User: What surface does this nanobody cover on its target, an ATP-binding protein from Streptomycetaceae?

Target: MSDPRCRCTCPGATVWVTGRPLADRLAAAYALAERLFAQARRVAVLDRYDDLCADAARLGVVAEVLARNGVVVIVPCAAEGLDAVRSRHEASGTRYVEVSVTGRKSPEESASAALGRLVTHD

Starting nanobody: QVQLVESGGGLVQAGGSLRLSCAASGRLFGFGPMGWFRQAPGKEREIVGAISIGGVRKYYADSVRGRVTISRDYAQNTVYLQMNSLKPEDTAVYYCAAREEMVYTIGVDESDYDYWGQGTQVTVSS

Computed backbone of the complex, before any changes:
Amino acid sequence: MSDPRCRCTCPGATVWVTGRPLADRLAAAYALAERLFAQARRVAVLDRYDDLCADAARLGVVAEVLARNGVVVIVPCAAEGLDAVRSRHEASGTRYVEVSVTGRKSPEESASAALGRLVTHD
Amino acid sequence: QVQLVESGGGLVQAGGSLRLSCAASGRLFGFGPMGWFRQAPGKEREIVGAISIGGVRKYYADSVRGRVTISRDYAQNTVYLQMNSLKPEDTAVYYCAAREEMVYTIGVDESDYDYWGQGTQVTVSS
């Protein structure tokens, strides 16, 4: 029996928020999280893993596992070492998007761009 | 535990401006909704304004609407209250408050907030 509010068909995703500066990455991540909360999505922001941003592969494993289980996972980390993250999500069929805050007018613009890609129906 | 430390209070002439800061520290529970309250002598503590977890939604009490702005800096884990066109009626102890949970809803009541600062005095003279 399916819920007409589409809860069983709302897949998770990993949103990797890159670019400089850190303050903009964090602001974008939390703006996106709030908008996703308003859509009744399950959301996690991995902002307490600054030490692990140098090891994107490990952080990507955590994100992929959460995303595979229906969570929209937002990772505000720099863009280095992402090939392993991309490959892991590709291999498991888990939705993955990257959004850079560099050169955007505001963190809200970055959040809107990410949200637009996430609301694409599959 | 979250520790909230307000700063920026003081004595200011009517019509002046003041910026209050609230730095949060001591825990990594997430950065939940935050609010500013104030208590004038002999009065109940009342909301001044609040800001949502993502900064997208803000609330201001009618008594201060148009004269205050609340904002947050996630990198410094700090919330600000910019107050302009200050009146003697704004004289109070101002308190920063934070909700423990990362939730969508902004709280406008004291009971919606879990952690409180010690307060900073704002005095507006004629």

Advisor: It covers a mostly helical patch, where target Leu26, Tyr30, Phe37 and several alanines offer nonpolar surface around the acidic Glu34. Numbering is sequential along each chain, with no antibody scheme. All structures and binding outcomes here are computed predictions, not measurements.

User: If L28Y and G54L are made together, does binding suffer?

Advisor: Yes, predicted binding suffers badly. Originally, the backbones of CDR1 Leu28 and CDR2 Gly54 hydrogen-bond to target Arg48 and Glu34, respectively. The mutant has no reliable pose. Added bulk may be responsible, but neither substitution can be singled out. The starting design remains the template, the best so far, on which the next mutant is built.

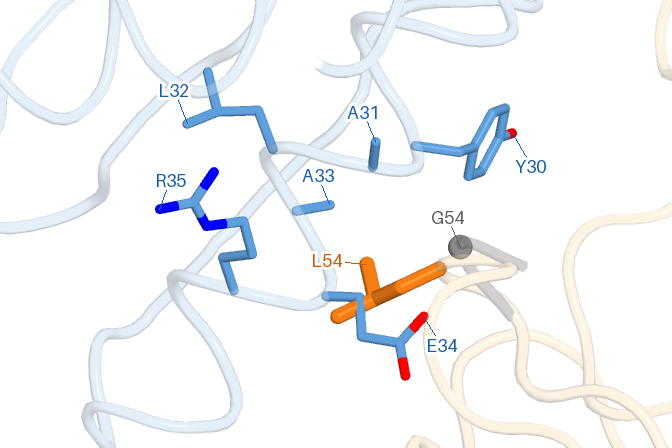
G54L overlaid on the template pose near target Tyr30, Ala31 and Glu34, with the old residue gray, the new orange and the target's residues blue. Only one of the repeated predictions is pictured each time, with dashes for its possible hydrogen bonds; the text counts only contacts that most of the models share.

User: Quick check on I53L: gain, loss, or wash?

Advisor: A predicted gain. In CDR2, Ile53 rests against target Tyr30 and Glu34. Leucine keeps both and reaches Phe37, while framework Ala75 picks up target Leu22. Branching farther from the backbone may fit this aromatic surface better. I53L joins the template.

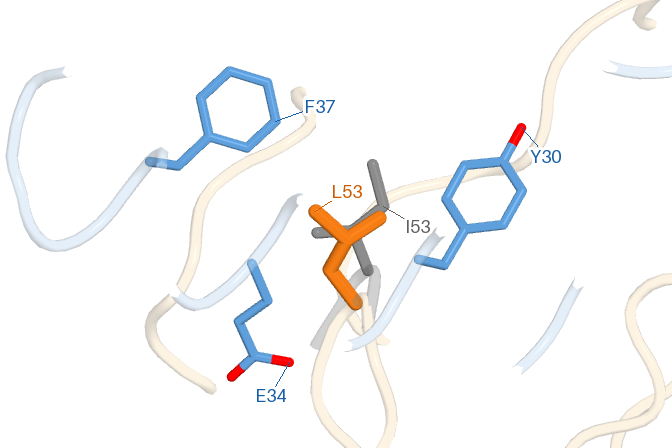
I53L beside target Tyr30, Glu34 and Phe37.

User: Is the target bound less tightly after V56T?

Advisor: Yes, less tightly in the prediction. CDR2 Val56 lies against target Ala31, Glu34 and Arg35; threonine instead hydrogen-bonds to Glu34 and touches Glu108. Binder Met102 replaces Tyr104 against target Phe37, and binder Ala75 loses target Leu22. The new hydrogen bond apparently cannot repay the lost packing, so valine stays.

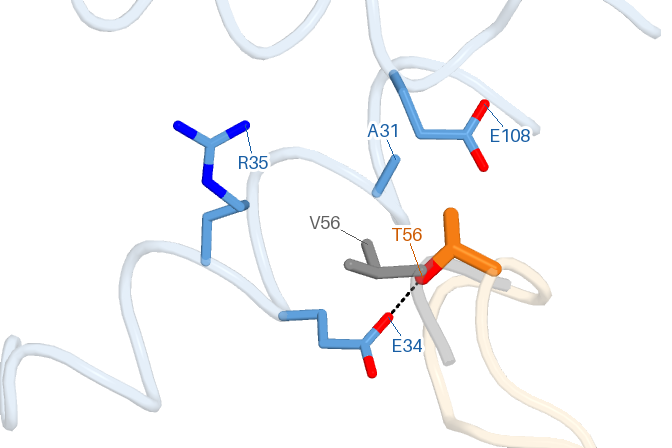
V56T with target Ala31, Glu34, Arg35 and Glu108.

User: Would binding suffer with L53F plus G54F?

Advisor: Yes, modelled binding falls sharply. Binder Leu53's packing and Gly54's backbone bond to target Glu34 give way to an uncertain placement. Adjacent rings may overcrowd CDR2, though their effects cannot be separated. Neither is kept.

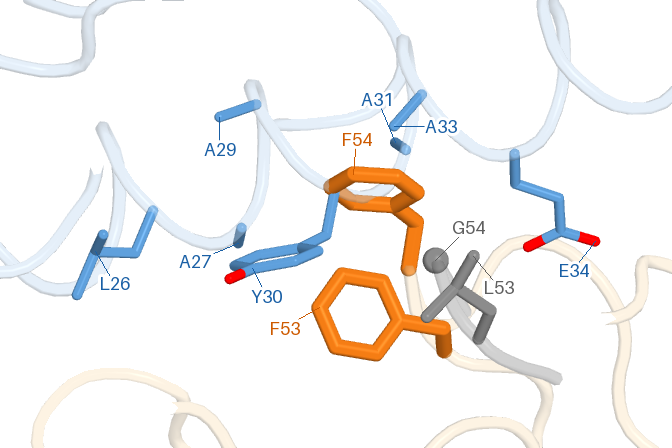
L53F and G54F overlaid on the template pose near target Tyr30, Ala31 and Glu34.

User: Is M102K a gain, a loss, or a wash?

Advisor: A large predicted gain. CDR3 Met102 simply leans on target Tyr30, whereas lysine hydrogen-bonds to it and forms a salt bridge with target Asp47. Binder Tyr104 trades target Ala38 for Ala33, and binder Leu53 loses target Glu34 and Phe37. A flexible chain ending in a positive charge seems to suit this polar spot enough to outweigh those losses. M102K is carried forward.

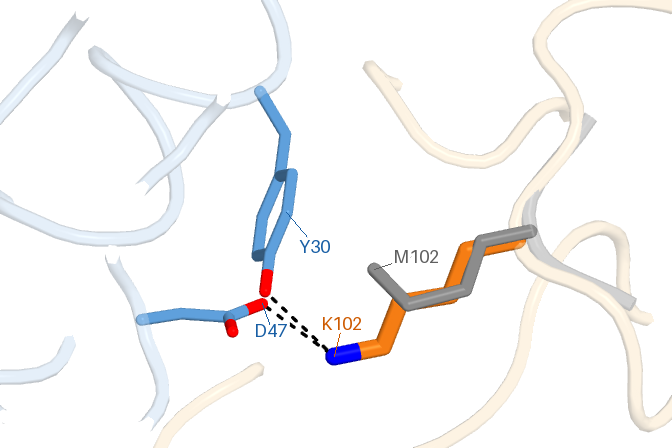
M102K with target Tyr30 and Asp47, the old binder overlaid on the new pose.

User: Do S52D and G55P together loosen the hold on the target?

Advisor: Yes, the predicted hold is far looser. In CDR2, Ser52 hydrogen-bonds to target Glu34 and Gly55 grazes it. The mutant cannot be placed with confidence. Aspartate might repel the glutamate, or proline might distort the loop. The template stands.

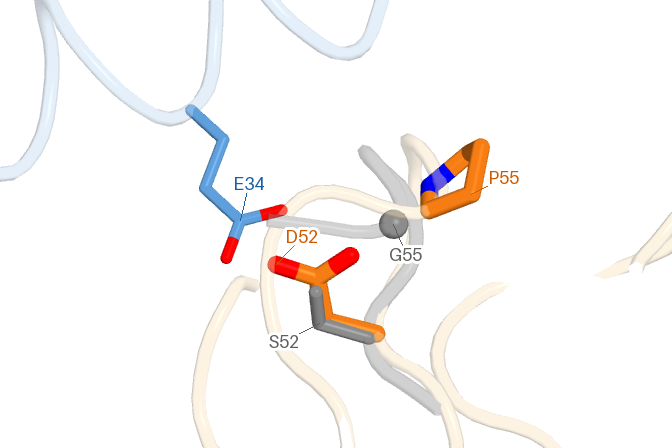
S52D and G55P overlaid on the template pose beside target Glu34.

User: If G30I and S52T are made, does binding suffer?

Advisor: No, predicted binding actually improves. CDR1 Gly30 has no consistent partner, but isoleucine reaches target Leu26, Tyr30 and Tyr49. Binder Thr52 keeps serine's hydrogen bond to target Glu34 and adds packing there. Binder Lys102 and Tyr104 settle against target Tyr30, although the salt bridge to Asp47 goes. Extra nonpolar contact plausibly helps, but neither substitution earns the credit alone. Both enter the template.

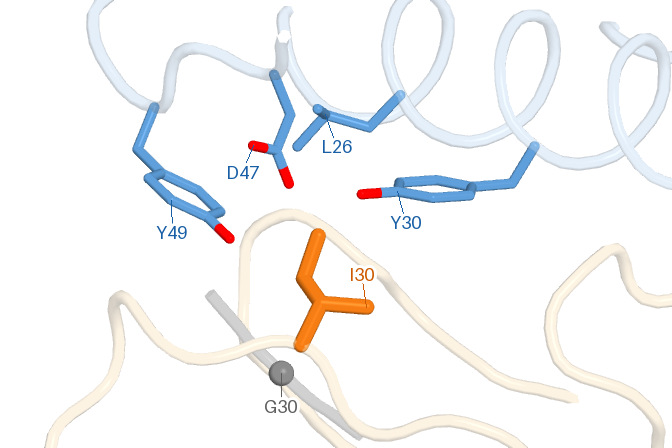
G30I among target Leu26, Tyr30, Asp47 and Tyr49.

User: And L28N: gain, loss, or wash?

Advisor: A predicted wash. Binder Leu28 now touches target Tyr49. Asparagine finds no lasting contact, and binder Ile30 also loses that tyrosine, suggesting that this edge contributes little. Leucine stays.

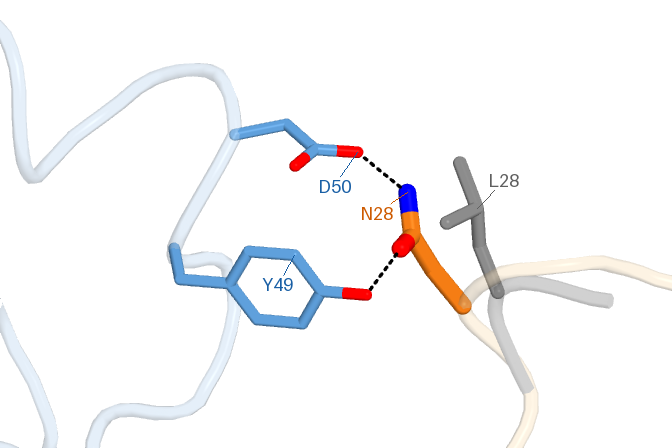
L28N near target Tyr49 and Asp50.

User: Is the target held less tightly after G54D?

Advisor: Yes, far less tightly, by prediction. Binder Gly54 bonds to target Glu34 through its backbone, while the aspartate mutant has no dependable pose. Either charge repulsion or crowding could explain that. Glycine is retained.

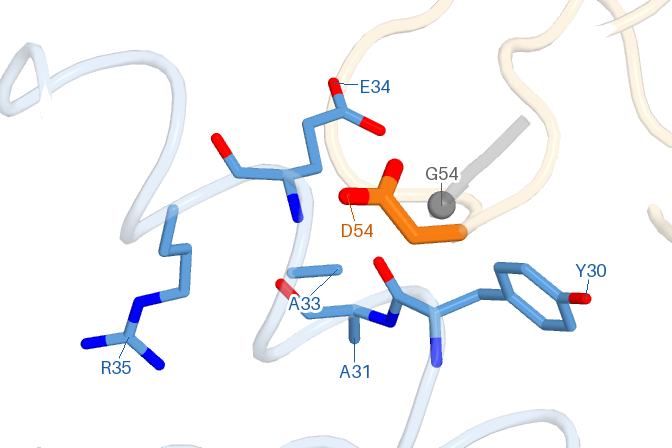
G54D overlaid on the template pose near target Ala31, Glu34 and Arg35.

User: Would G54F on its own hurt binding?

Advisor: Yes, expected binding drops steeply. In place of glycine's close approach to target Glu34, there is no convincing bound arrangement. Phenylalanine is uncharged, so repulsion alone cannot explain this position's sensitivity. The template is unchanged.

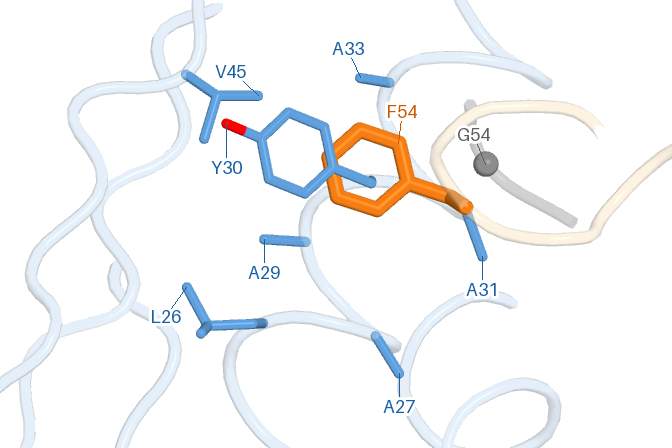
G54F overlaid on the template pose near target Ala27, Tyr30 and Ala31.

User: Quick check on G54A: gain, loss, or wash?

Advisor: A large predicted loss. Even a methyl group, added where the binder's backbone meets target Glu34, leaves the pose unresolved. The loop probably needs either glycine's tiny size or the backbone angles it permits. Gly54 stays.

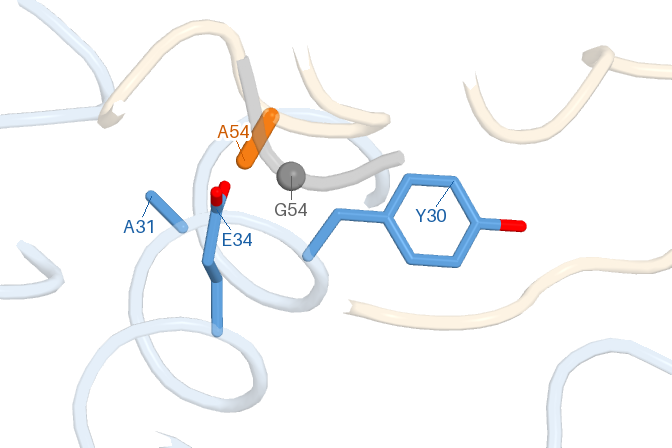
G54A beside target Tyr30, Ala31 and Glu34.

User: Is binding weaker after T52N with Y104N?

Advisor: Yes, it is predicted to be much weaker. Binder Thr52 bonds to target Glu34, and CDR3 Tyr104 spreads across target Tyr30, Ala33, Glu34 and Phe37. With both asparagines, no trustworthy pose emerges. Losing the ring or changing the hydrogen-bond geometry could each matter. Neither substitution is kept.

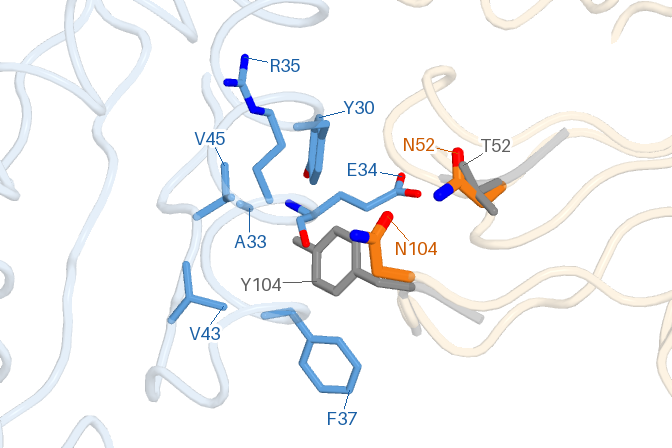
T52N and Y104N overlaid on the template pose near target Tyr30, Glu34 and Phe37.

User: If I30V is made, does binding suffer?

Advisor: No, predicted binding holds about steady. The shorter CDR1 side chain keeps target Tyr30 but loses Leu26 and Tyr49, while binder Lys102 regains its salt bridge to target Asp47. These changes may offset each other. The template keeps isoleucine.

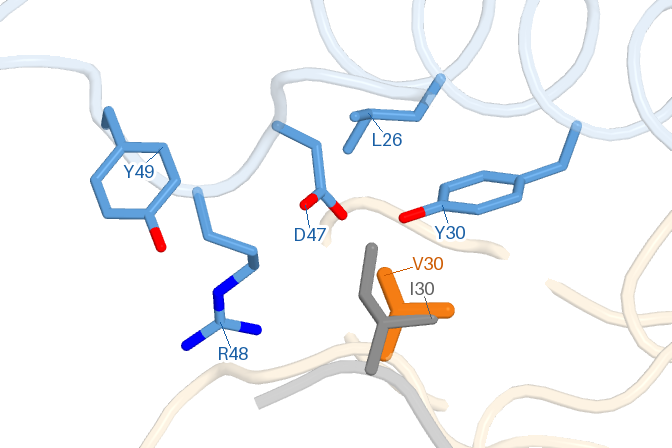
I30V with target Leu26, Tyr30, Asp47 and Tyr49.

User: Gain, loss, or wash for L28R?

Advisor: A wash in the prediction. Where binder Leu28 rests on target Tyr49, arginine only brushes it. As with asparagine, giving up that packing seems to cost little. Leucine remains.

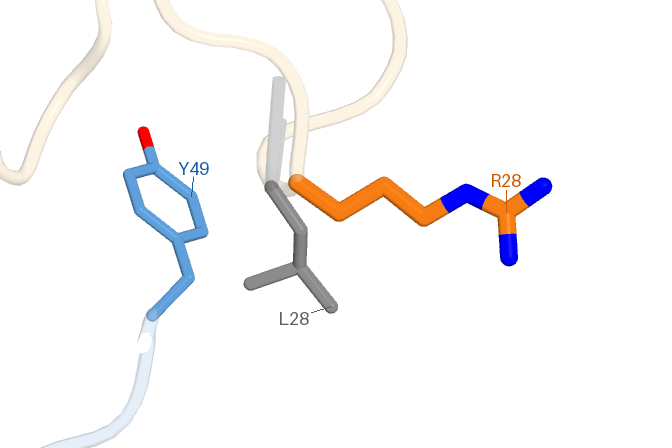
L28R beside target Tyr49.

User: Is the target bound less tightly after Y104Q?

Advisor: Yes, the modelled grip is far weaker. Glutamine touches only target Ala38, replacing tyrosine's broad contact with the helix, and the nanobody shifts. Binder Ile30 loses target Leu26 and Tyr49, and binder Val56 loses target Arg35. Binder Leu28 gains target Arg48, and binder Leu53 and Lys102 meet target Phe37, apparently without compensating. The ring likely anchors the pose, and it stays.

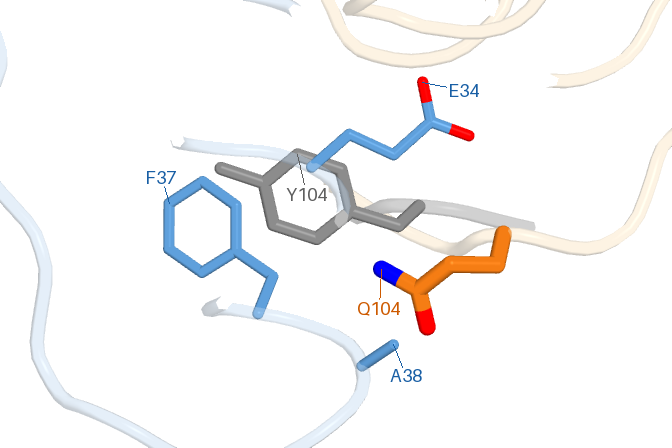
Y104Q with target Glu34, Phe37 and Ala38, the old binder overlaid on the new pose.

User: Would binding suffer with G55H?

Advisor: Yes, predicted binding suffers. The template's Gly55 makes a backbone hydrogen bond to target Glu34. Histidine exchanges it for contact with target Ala27, Ala31 and Glu108, including a hydrogen bond to the last, while binder Ile30 loses target Tyr49. The new contacts seem worth less than the old ones, so glycine is kept.

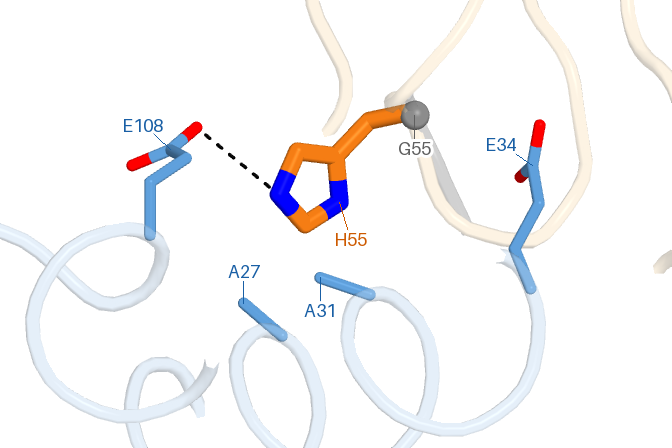
G55H among target Ala27, Ala31, Glu34 and Glu108.

User: What about I30Y with G54N: gain, loss, or wash?

Advisor: A large predicted loss. Binder Ile30 sits against target Leu26, Tyr30 and Tyr49, and binder Gly54 bonds to target Glu34, but the mutant's placement is too uncertain to assign contacts. The other Gly54 mutants make G54N a likely cause, though I30Y's effect is unknown. Neither is adopted.

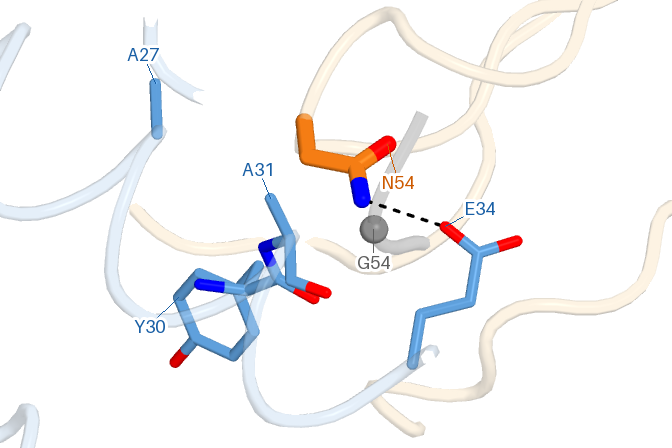
G54N near target Ala27, Tyr30, Ala31 and Glu34.

User: Which design comes out best overall?

Advisor: The template carrying G30I, S52T, I53L and M102K. It has a confidently modelled interface and is predicted to bind far better than the start.

Final nanobody: QVQLVESGGGLVQAGGSLRLSCAASGRLFIFGPMGWFRQAPGKEREIVGAITLGGVRKYYADSVRGRVTISRDYAQNTVYLQMNSLKPEDTAVYYCAAREEKVYTIGVDESDYDYWGQGTQVTVSS

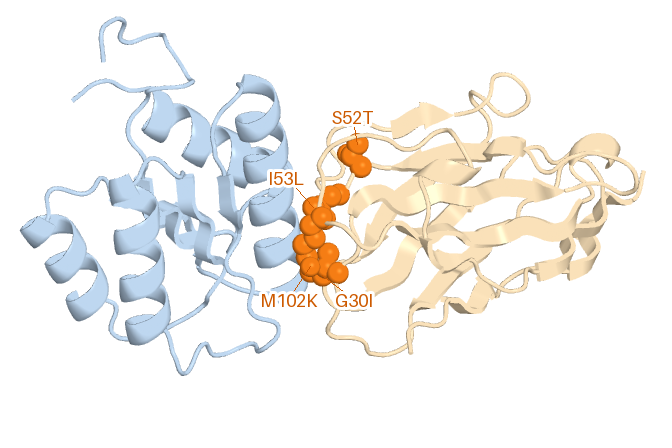
The whole final complex, with the target pale blue, the binder pale orange and side chains that differ from the start as orange spheres.

User: So what does this target want from a binder?

Advisor: The predictions favor a compact CDR2 around target Glu34, with hydrogen bonds from a small hydroxyl residue at binder position 52 and the backbones of Gly54 and Gly55, supported by nonpolar Leu53 and Val56. Around target Tyr30, they favor a branched hydrophobic residue at binder position 30, lysine at 102 within reach of target Asp47, and the ring of binder Tyr104 extending to target Phe37. Framework Tyr74 and Ala75 cover the region around target Leu22 and Leu26, though no mutant tests them. Binder position 28 tolerates asparagine or arginine.

The predictions argue against any side chain at binder position 54, against swapping Tyr104 for an amide, and against G55H or V56T, whose new hydrogen bonds come at the expense of existing contacts.